# Fitting an antibody to a bacterial ABC transporter auxiliary lipoprotein

This site asks a binder to handle three kinds of chemistry at once. Acidic side chains cluster along a helix and a neighbouring strand, basic ones lie farther along the helix, and aromatic rings sit among them. Covering such a surface strips water from charged groups, and the binder has to repay that cost.

The target is a bacterial ABC-type transport auxiliary lipoprotein component domain-containing protein, and the binder is an antibody Fv. Structures here are computed rather than measured, and every verdict on binding is a prediction drawn from the modelled interface.

Target sequence: MKYVTLLLCGFFLSSCALLEQPEPLPLYTLHSGYFETVNILKDSLALDAPLCEASLNTHRIALTPSPYQRDYVADGSWPDRLSDVFYEALLDGLSQRWGGIYVNRLKTGLQTKYVLRTEIQDFSIHTCKNAQAMAHIKAVFKVVDLREREVIASHMFEEKVPLCSLTMETIISAFNQGTHDLLEDVISWMERAVFKSSLR

Starting design: VH: QVQLVQSGAEVKKPGASVKVSCKASGYTFTDYDMHWVRQAPGQGLEWMGEIDPKYDVPNYNEKFKSRVTMTRDTSTSTVYMELSSLRSEDTAVYYCAREGPLGSLDLWGQGTTVTVSS VL: DIQMTQSPSSLSASVGDRVTITCRASQGVYSTLAWYQQKPGKAPKLLIYSRKKLHTGVPSRFSGSGSGTDFTFTISSLQPEDIATYYCQQARGLTTTFGQGTKLEIK

Predicted complex (target, then binder):
Amino acid sequence: MKYVTLLLCGFFLSSCALLEQPEPLPLYTLHSGYFETVNILKDSLALDAPLCEASLNTHRIALTPSPYQRDYVADGSWPDRLSDVFYEALLDGLSQRWGGIYVNRLKTGLQTKYVLRTEIQDFSIHTCKNAQAMAHIKAVFKVVDLREREVIASHMFEEKVPLCSLTMETIISAFNQGTHDLLEDVISWMERAVFKSSLR
Amino acid sequence: QVQLVQSGAEVKKPGASVKVSCKASGYTFTDYDMHWVRQAPGQGLEWMGEIDPKYDVPNYNEKFKSRVTMTRDTSTSTVYMELSSLRSEDTAVYYCAREGPLGSLDLWGQGTTVTVSS
Amino acid sequence: DIQMTQSPSSLSASVGDRVTITCRASQGVYSTLAWYQQKPGKAPKLLIYSRKKLHTGVPSRFSGSGSGTDFTFTISSLQPEDIATYYCQQARGLTTTFGQGTKLEIK
């Protein structure tokens, strides 16, 4: 009787702990925004998966409280690793601009002339004391010509979007605005640096 | 130092041609497109065209395409703009300008005054 | 061709004033929007590129904003040395177009 009662209590306590799991964090997304389509590509462009350092490349939304410190937002998360979330925004924006038939994932194995390689260097909220908080997005983009087997263009783009508060709404709005502005820069850069002769 | 130095002022008669030079120094000449922009007295800026100095490929404003020729000499890091069949309305200051990020013009020559008069 | 319309064509303001100049494009120009300062007898000088990014060495009182077709250039606190004509510029595609200019004078 005593030992059977203790065993049932042990199993019951384990079941209660599993049943009281906290609610999952809200998931937030990045979107490219709107880009007007132009039909300028004659060859396919492949996008490689972005490189990203481990402290940024997580489901957690990064904070930079000081130049040497990493922290994370408590009240929400990305639906996937940052590199994957950013990759989808990049694919969407460039596909809108240049046409989905011409813009592909590198992993599809389609024959392409150009590869866009991306390295995310920062994607965090800077919250330094006595300064306005801001969303900071910094990435390096390189275009590889696969026929010539060389990097034909390289540029670093940086966006800083000031925050009026540290609510999830303002944080995510700032990252979405910064991502859209970054994509405008990338589109304009590639059109001038890589595709200029195709615009004739 | 990074600079663009243009040739001196020119006085021409209608129907003549003028050739303005623009010498680059302090940076890799072939890494940047070069633009030509003119400004008539009391008027705004008017883009004439550009040249890719690496491949010797010009791109002209349609307004000037029939009368303008842009060339370069990589051994002297110099771009040239020649405007033919000059008219009095071609009287202007002619600037060369280097293309910076996203089509901005981040370095300008001092300007060359071209006067077209009878 | 993409046309650029600046407003106003001239402007008079006092030292310390906030000054705003607008530029409208006939089509969207994305990040190919820049602002220039030209003082009398001198070549233009780049102030702002990519709609809002300060060129190296440009004072922080200068700023740019806008998207799509409507862009704004602002001097937060006008200084005596800011007397000049200001131009916007687009460089989308193969063509480059300037606004007609805004002449800024001090009262």

Numbering runs sequentially along each chain, without an antibody numbering scheme. Binder residues are marked heavy or light. Each variant adds one mutation to the best design so far and is compared with it.

## Heavy E99R

Heavy E99R is predicted to diminish binding sharply. The original glutamate, in CDR-H3, forms salt bridges with target R192 and K196. With arginine, the model finds no reliable pose. The reversal probably costs twice, removing two attractions and placing a positive charge beside two others. The starting design stays.

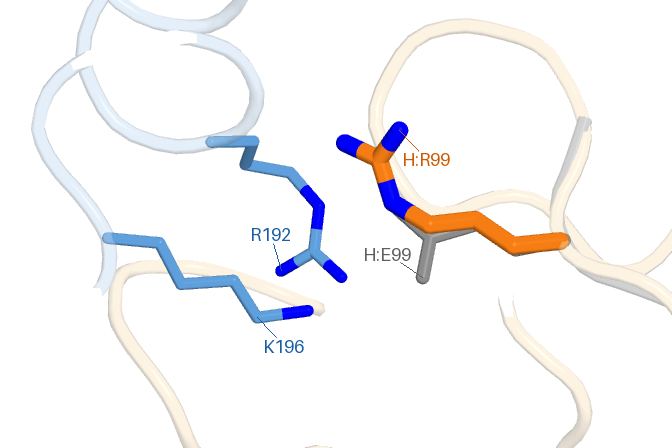
Heavy E99R is laid onto the earlier pose beside target R192 and K196, with the old side chain gray, the new one orange and target residues blue. Here and below, any dashes link polar atoms that lie close in one sampled model; some don't hold up in repeat predictions, and the text doesn't count them.

## Light S50D

With light S50D, the antibody is far less likely to bind, by the model. This CDR-L2 serine hydrogen bonds to target D185, whereas the aspartate variant has no dependable placement. A larger, negatively charged side chain plausibly fits poorly next to another carboxylate. Serine is retained.

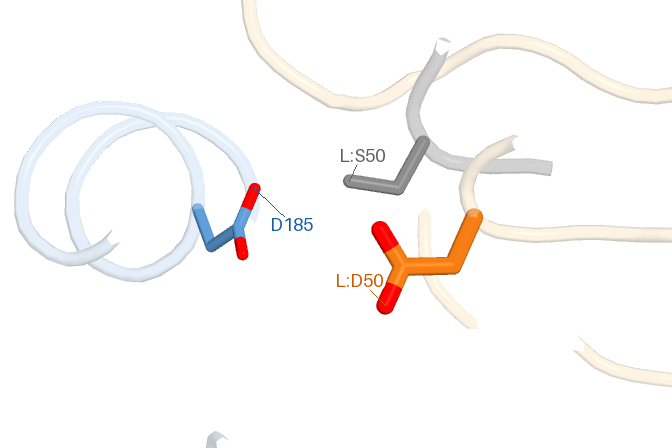
Light S50D is shown with target D185.

## Light S31N

Light S31N, in CDR-L1, is predicted to diminish binding. Serine lies against target D185 and hydrogen bonds to its side chain and to the backbone of target E184 and D185. Asparagine still bonds to target D185, S188 and the E184 backbone, but loses the D185 backbone bond and packs on E184 instead. The short hydroxyl may simply nestle closer to the helix than an amide can. The mutation is dropped.

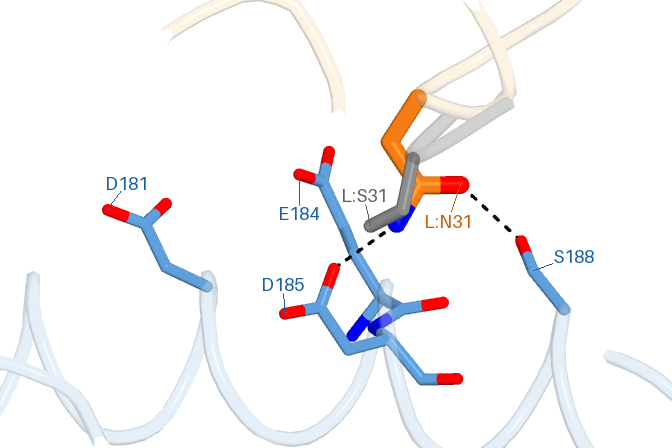
Light S31N is shown with target D181, E184, D185 and S188.

## Heavy L102S

The model makes heavy L102S much less likely to bind. Leucine reaches from CDR-H3 to pack against target F157, D185, S188 and W189; with serine, no convincing pose emerges. A small polar side chain presumably leaves the two aromatic rings poorly covered, giving up the benefit of burying nonpolar surface. Leucine stays.

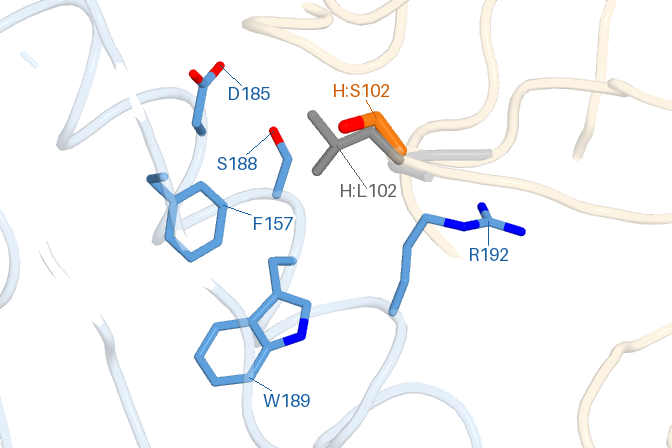
Heavy L102S is shown with target F157, D185, S188, W189 and R192.

## Heavy P101F

Next door in CDR-H3, heavy P101F is predicted to boost binding. Proline makes no consistent contact, while phenylalanine packs against target H155, F157 and W189. Its broad ring seems to extend the nonpolar contact that heavy L102 begins.

The light chain adjusts as well. Light T32 now touches target S188, and light R51 gains contacts with target E159 and D181. Light K53 loses its salt bridges to target E159 and D185, and light S50 its hydrogen bond. Despite those losses, this variant becomes the best design so far.

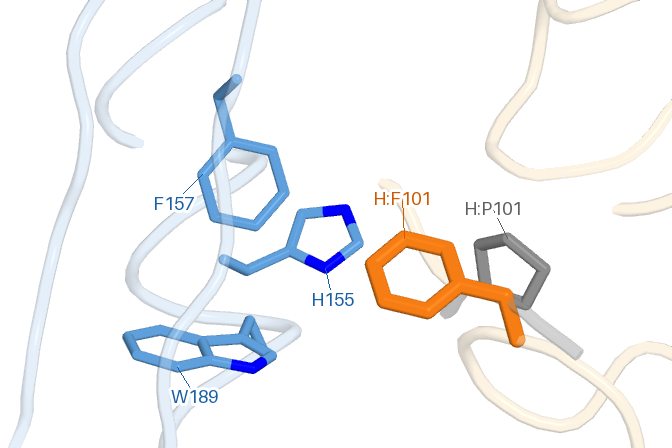
Heavy P101F is shown with target H155, F157 and W189.

## Light K53L

Light K53L leaves predicted binding essentially unchanged. At this stage the CDR-L2 lysine only grazes target E158, and leucine finds no lasting partner. Elsewhere, light R92 gains a salt bridge to target E36, while light R51 and T32 lose contacts with target D181 and S188, respectively. The lysine apparently contributes little in this pose, and the mutation is not carried forward.

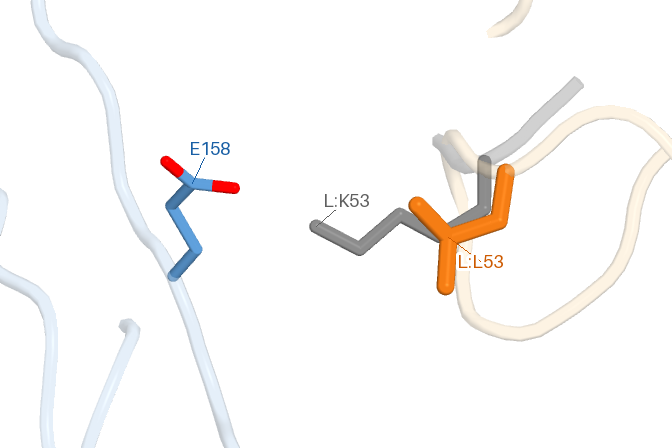
Light K53L is shown with target E158.

## Light Y30S

With light Y30S, the design is about as likely to bind as before, by the model. The CDR-L1 tyrosine packs against target F35, R97, E184 and I187, and hydrogen bonds to R97 and the E36 backbone. Serine offers only a hydrogen bond to target S188.

Gains elsewhere, such as a restored salt bridge from light K53 to target E159, may compensate, although heavy D33 loses its bridge to target K196. A side chain with many contacts can evidently still be replaceable. With no advantage to serine, tyrosine remains.

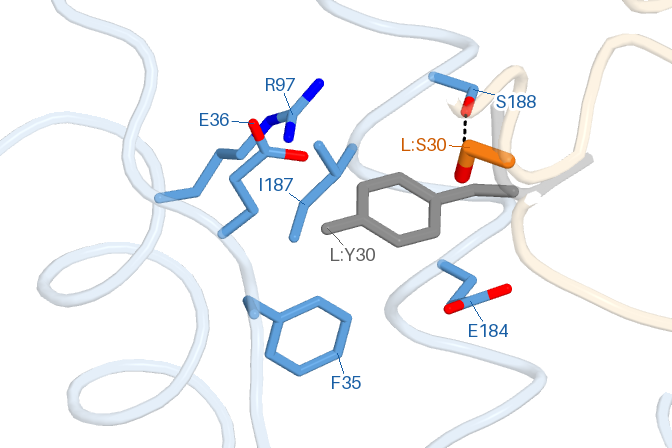
Light Y30S is shown with target F35, E36, R97, E184, I187 and S188.

## Light T32P

A boost in binding is predicted for light T32P. Threonine and proline both pack on target S188, so the local contact does not explain it. Proline restricts the backbone and may hold CDR-L1 in a shape that seats the antibody differently.

Consistent with that idea, CDR-H2 gains contacts: heavy Y55 hydrogen bonds to target E150 and packs on R200, and heavy V57 meets target L199. Light Y30 gives up its packing on target F35 and its bonds to R97 and the E36 backbone. The best design so far now carries heavy P101F and light T32P.

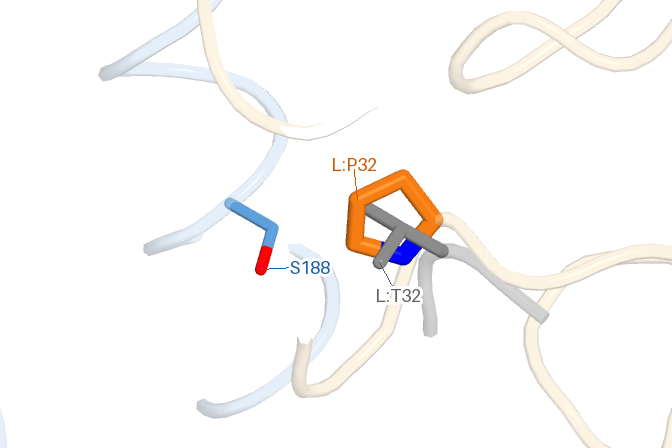
Light T32P is shown with target S188.

## Heavy D52N

Heavy D52N makes no appreciable difference to predicted binding. The CDR-H2 aspartate forms a salt bridge with target R200, which neutral asparagine does not replace, and light R92 also leaves target I40. Since target R200 sits in a loop near the chain's end, this pair may be too exposed or mobile to add much. Aspartate is kept.

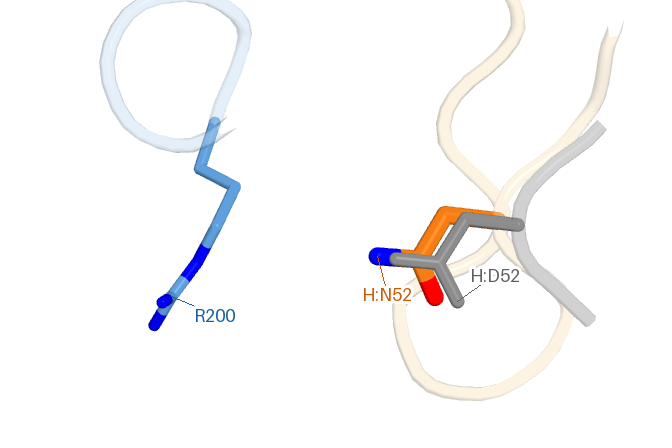
Heavy D52N is shown with target R200.

## Heavy L102K

Heavy L102K is predicted to diminish binding severely. Leucine here packs against target D185, S188 and W189, and the lysine variant yields no trustworthy pose. Pairing with target D185 might look possible, but lysine probably has to bury its charge near W189 and the positive R192. Together with the serine result, this suggests a need for nonpolar bulk. The mutation is discarded.

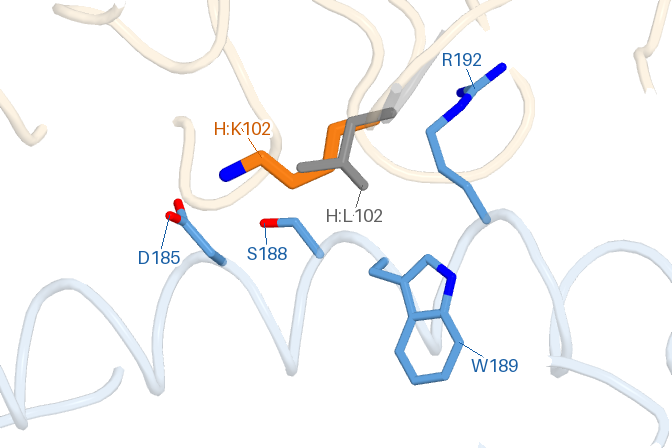
Heavy L102K is shown with target D185, S188, W189 and R192.

## Heavy F101L

By the model, heavy F101L is less likely to bind. Phenylalanine spans target H155, F157 and W189, whereas leucine reaches only H155. Heavy D52 and Y55 also lose their contacts with target R200 and E150, though light R51 gains a salt bridge to target E184. Hydrophobicity alone seems insufficient here, and the ring's reach and flat face probably matter. Phenylalanine stays.

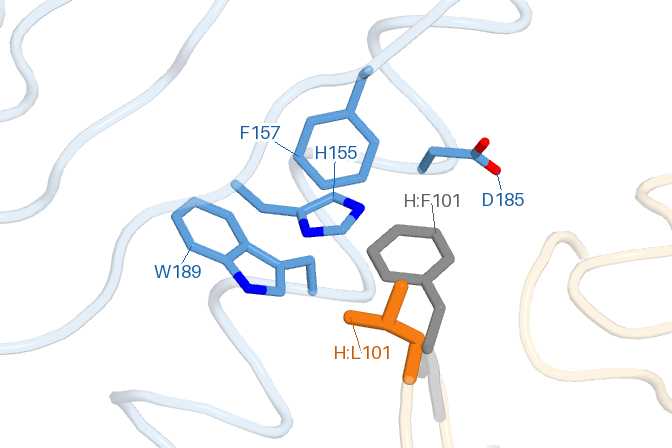
Heavy F101L is shown with target H155, F157, D185 and W189.

## Light S50E

Light S50E brings a steep fall in predicted binding. Serine now only brushes target D185. Glutamate instead hydrogen bonds to target H155, and the antibody shifts position. New salt bridges join heavy D33 to target R200 and heavy E50 to target R192, but heavy D52 and Y55 lose their partners. As with aspartate, a larger, acidic side chain appears hard to accommodate near target D185, so serine remains.

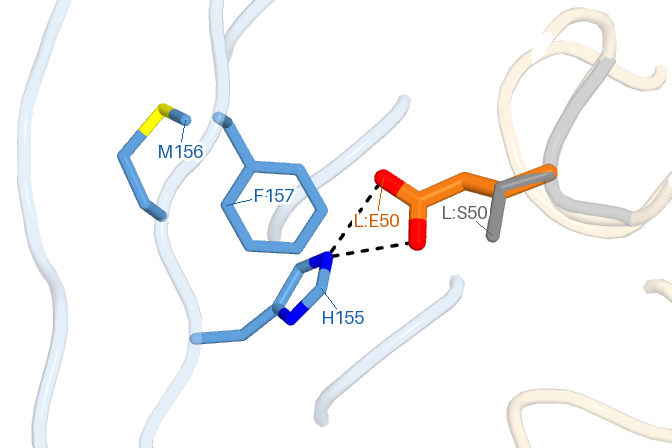
For light S50E, the old binder is laid onto the new pose beside target H155, M156 and F157.

## Light Y30D

The light Y30D variant is less likely to bind, according to the model. Tyrosine at this point hydrogen bonds to target E36 and packs on R97 and E184. Aspartate gains a salt bridge to target R97 but sits close to the like charge of E184. The contacts of heavy D52 and Y55 with target R200 and E150 disappear too. Because neutral serine is tolerated in the earlier design, the added charge is a likelier cause than the missing ring. Tyrosine is retained.

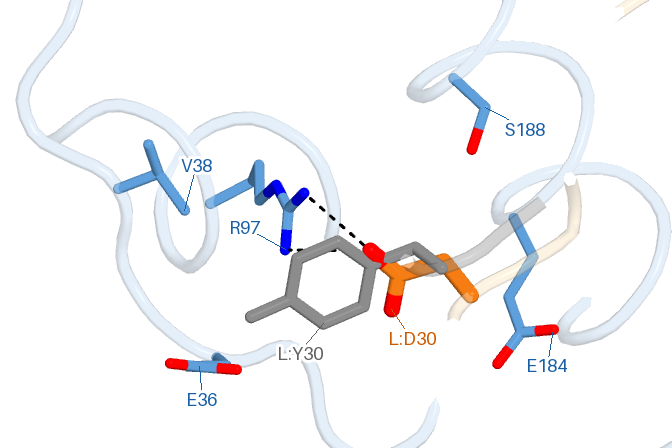
Light Y30D is shown with target E36, V38, R97, E184 and S188.

## Heavy D52E

Predicted binding holds roughly steady with heavy D52E. The longer glutamate keeps the salt bridge to target R200. Heavy E50 gains a bridge to target R192, while heavy L102 and light P32 lose packing on target D185 and S188, respectively. Neither length nor charge appears decisive at this position, and aspartate stays.

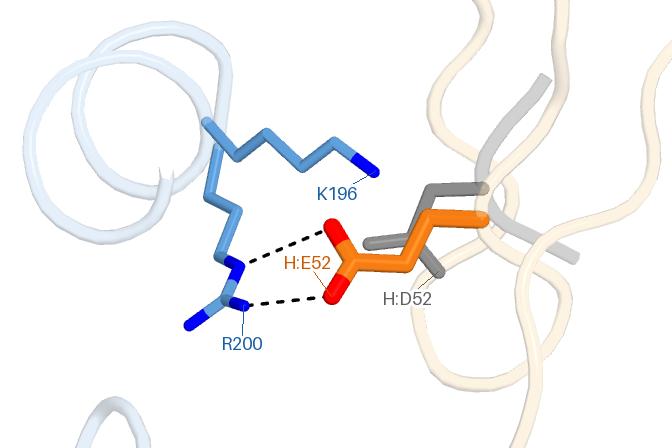
Heavy D52E is shown with target K196 and R200.

## Light S50Y

Light S50Y is predicted to diminish binding greatly. Serine makes only slight contact with target D185, yet with tyrosine the model cannot place the antibody with confidence. Tyrosine is neutral, so repulsion cannot account for all three replacements. Each is larger than serine, which points to a cramped space. This mutation is not kept.

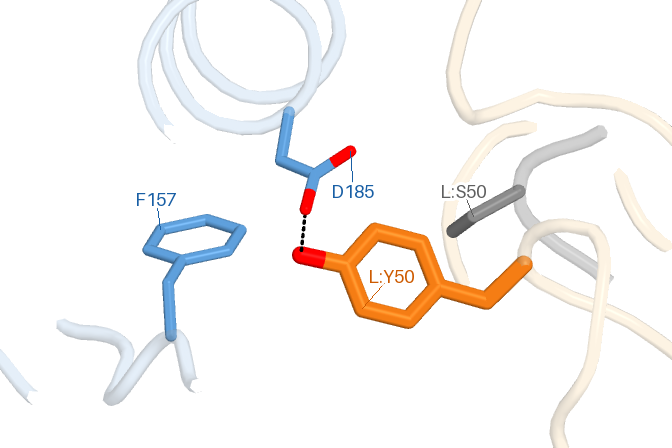
Light S50Y is shown with target F157 and D185.

## The design with heavy P101F and light T32P

The best design overall carries these two mutations. By the model, it is far more likely to bind than the starting antibody, and its interface is predicted with confidence.

Final design: VH: QVQLVQSGAEVKKPGASVKVSCKASGYTFTDYDMHWVRQAPGQGLEWMGEIDPKYDVPNYNEKFKSRVTMTRDTSTSTVYMELSSLRSEDTAVYYCAREGFLGSLDLWGQGTTVTVSS VL: DIQMTQSPSSLSASVGDRVTITCRASQGVYSPLAWYQQKPGKAPKLLIYSRKKLHTGVPSRFSGSGSGTDFTFTISSLQPEDIATYYCQQARGLTTTFGQGTKLEIK

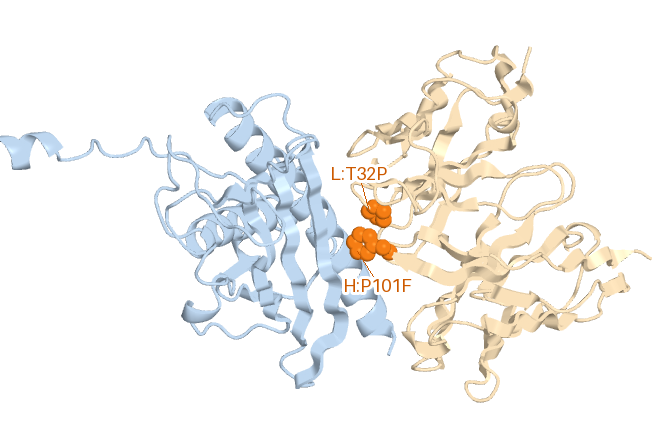
The whole final complex shows the target in pale blue, the binder in pale orange and the side chains that differ from the start as orange spheres.

## What this target wants from a binder

The predictions favor a nonpolar centre, with phenylalanine at heavy 101 covering target H155, F157 and W189, and leucine at heavy 102 against target S188 and W189. Beside it, they favor acidic heavy E99 facing target R192 and K196. On the light chain, they favor small serines at 31 and 50 near target D185, and proline at 32.

Other charge pairs complete the modelled interface: heavy D33 and E50 meet target K196, while light R51, K52 and K53 face target E159, D181 and D185. Of these, only light K53 is varied, and leucine is tolerated in a pose where the lysine is hardly engaged. Heavy 52 accepts asparagine or glutamate, and light 30 accepts serine.

The model argues against a positive charge at heavy 99, a smaller side chain at heavy 101, a polar or charged one at heavy 102, larger residues at light 31 or 50, and an acid at light 30.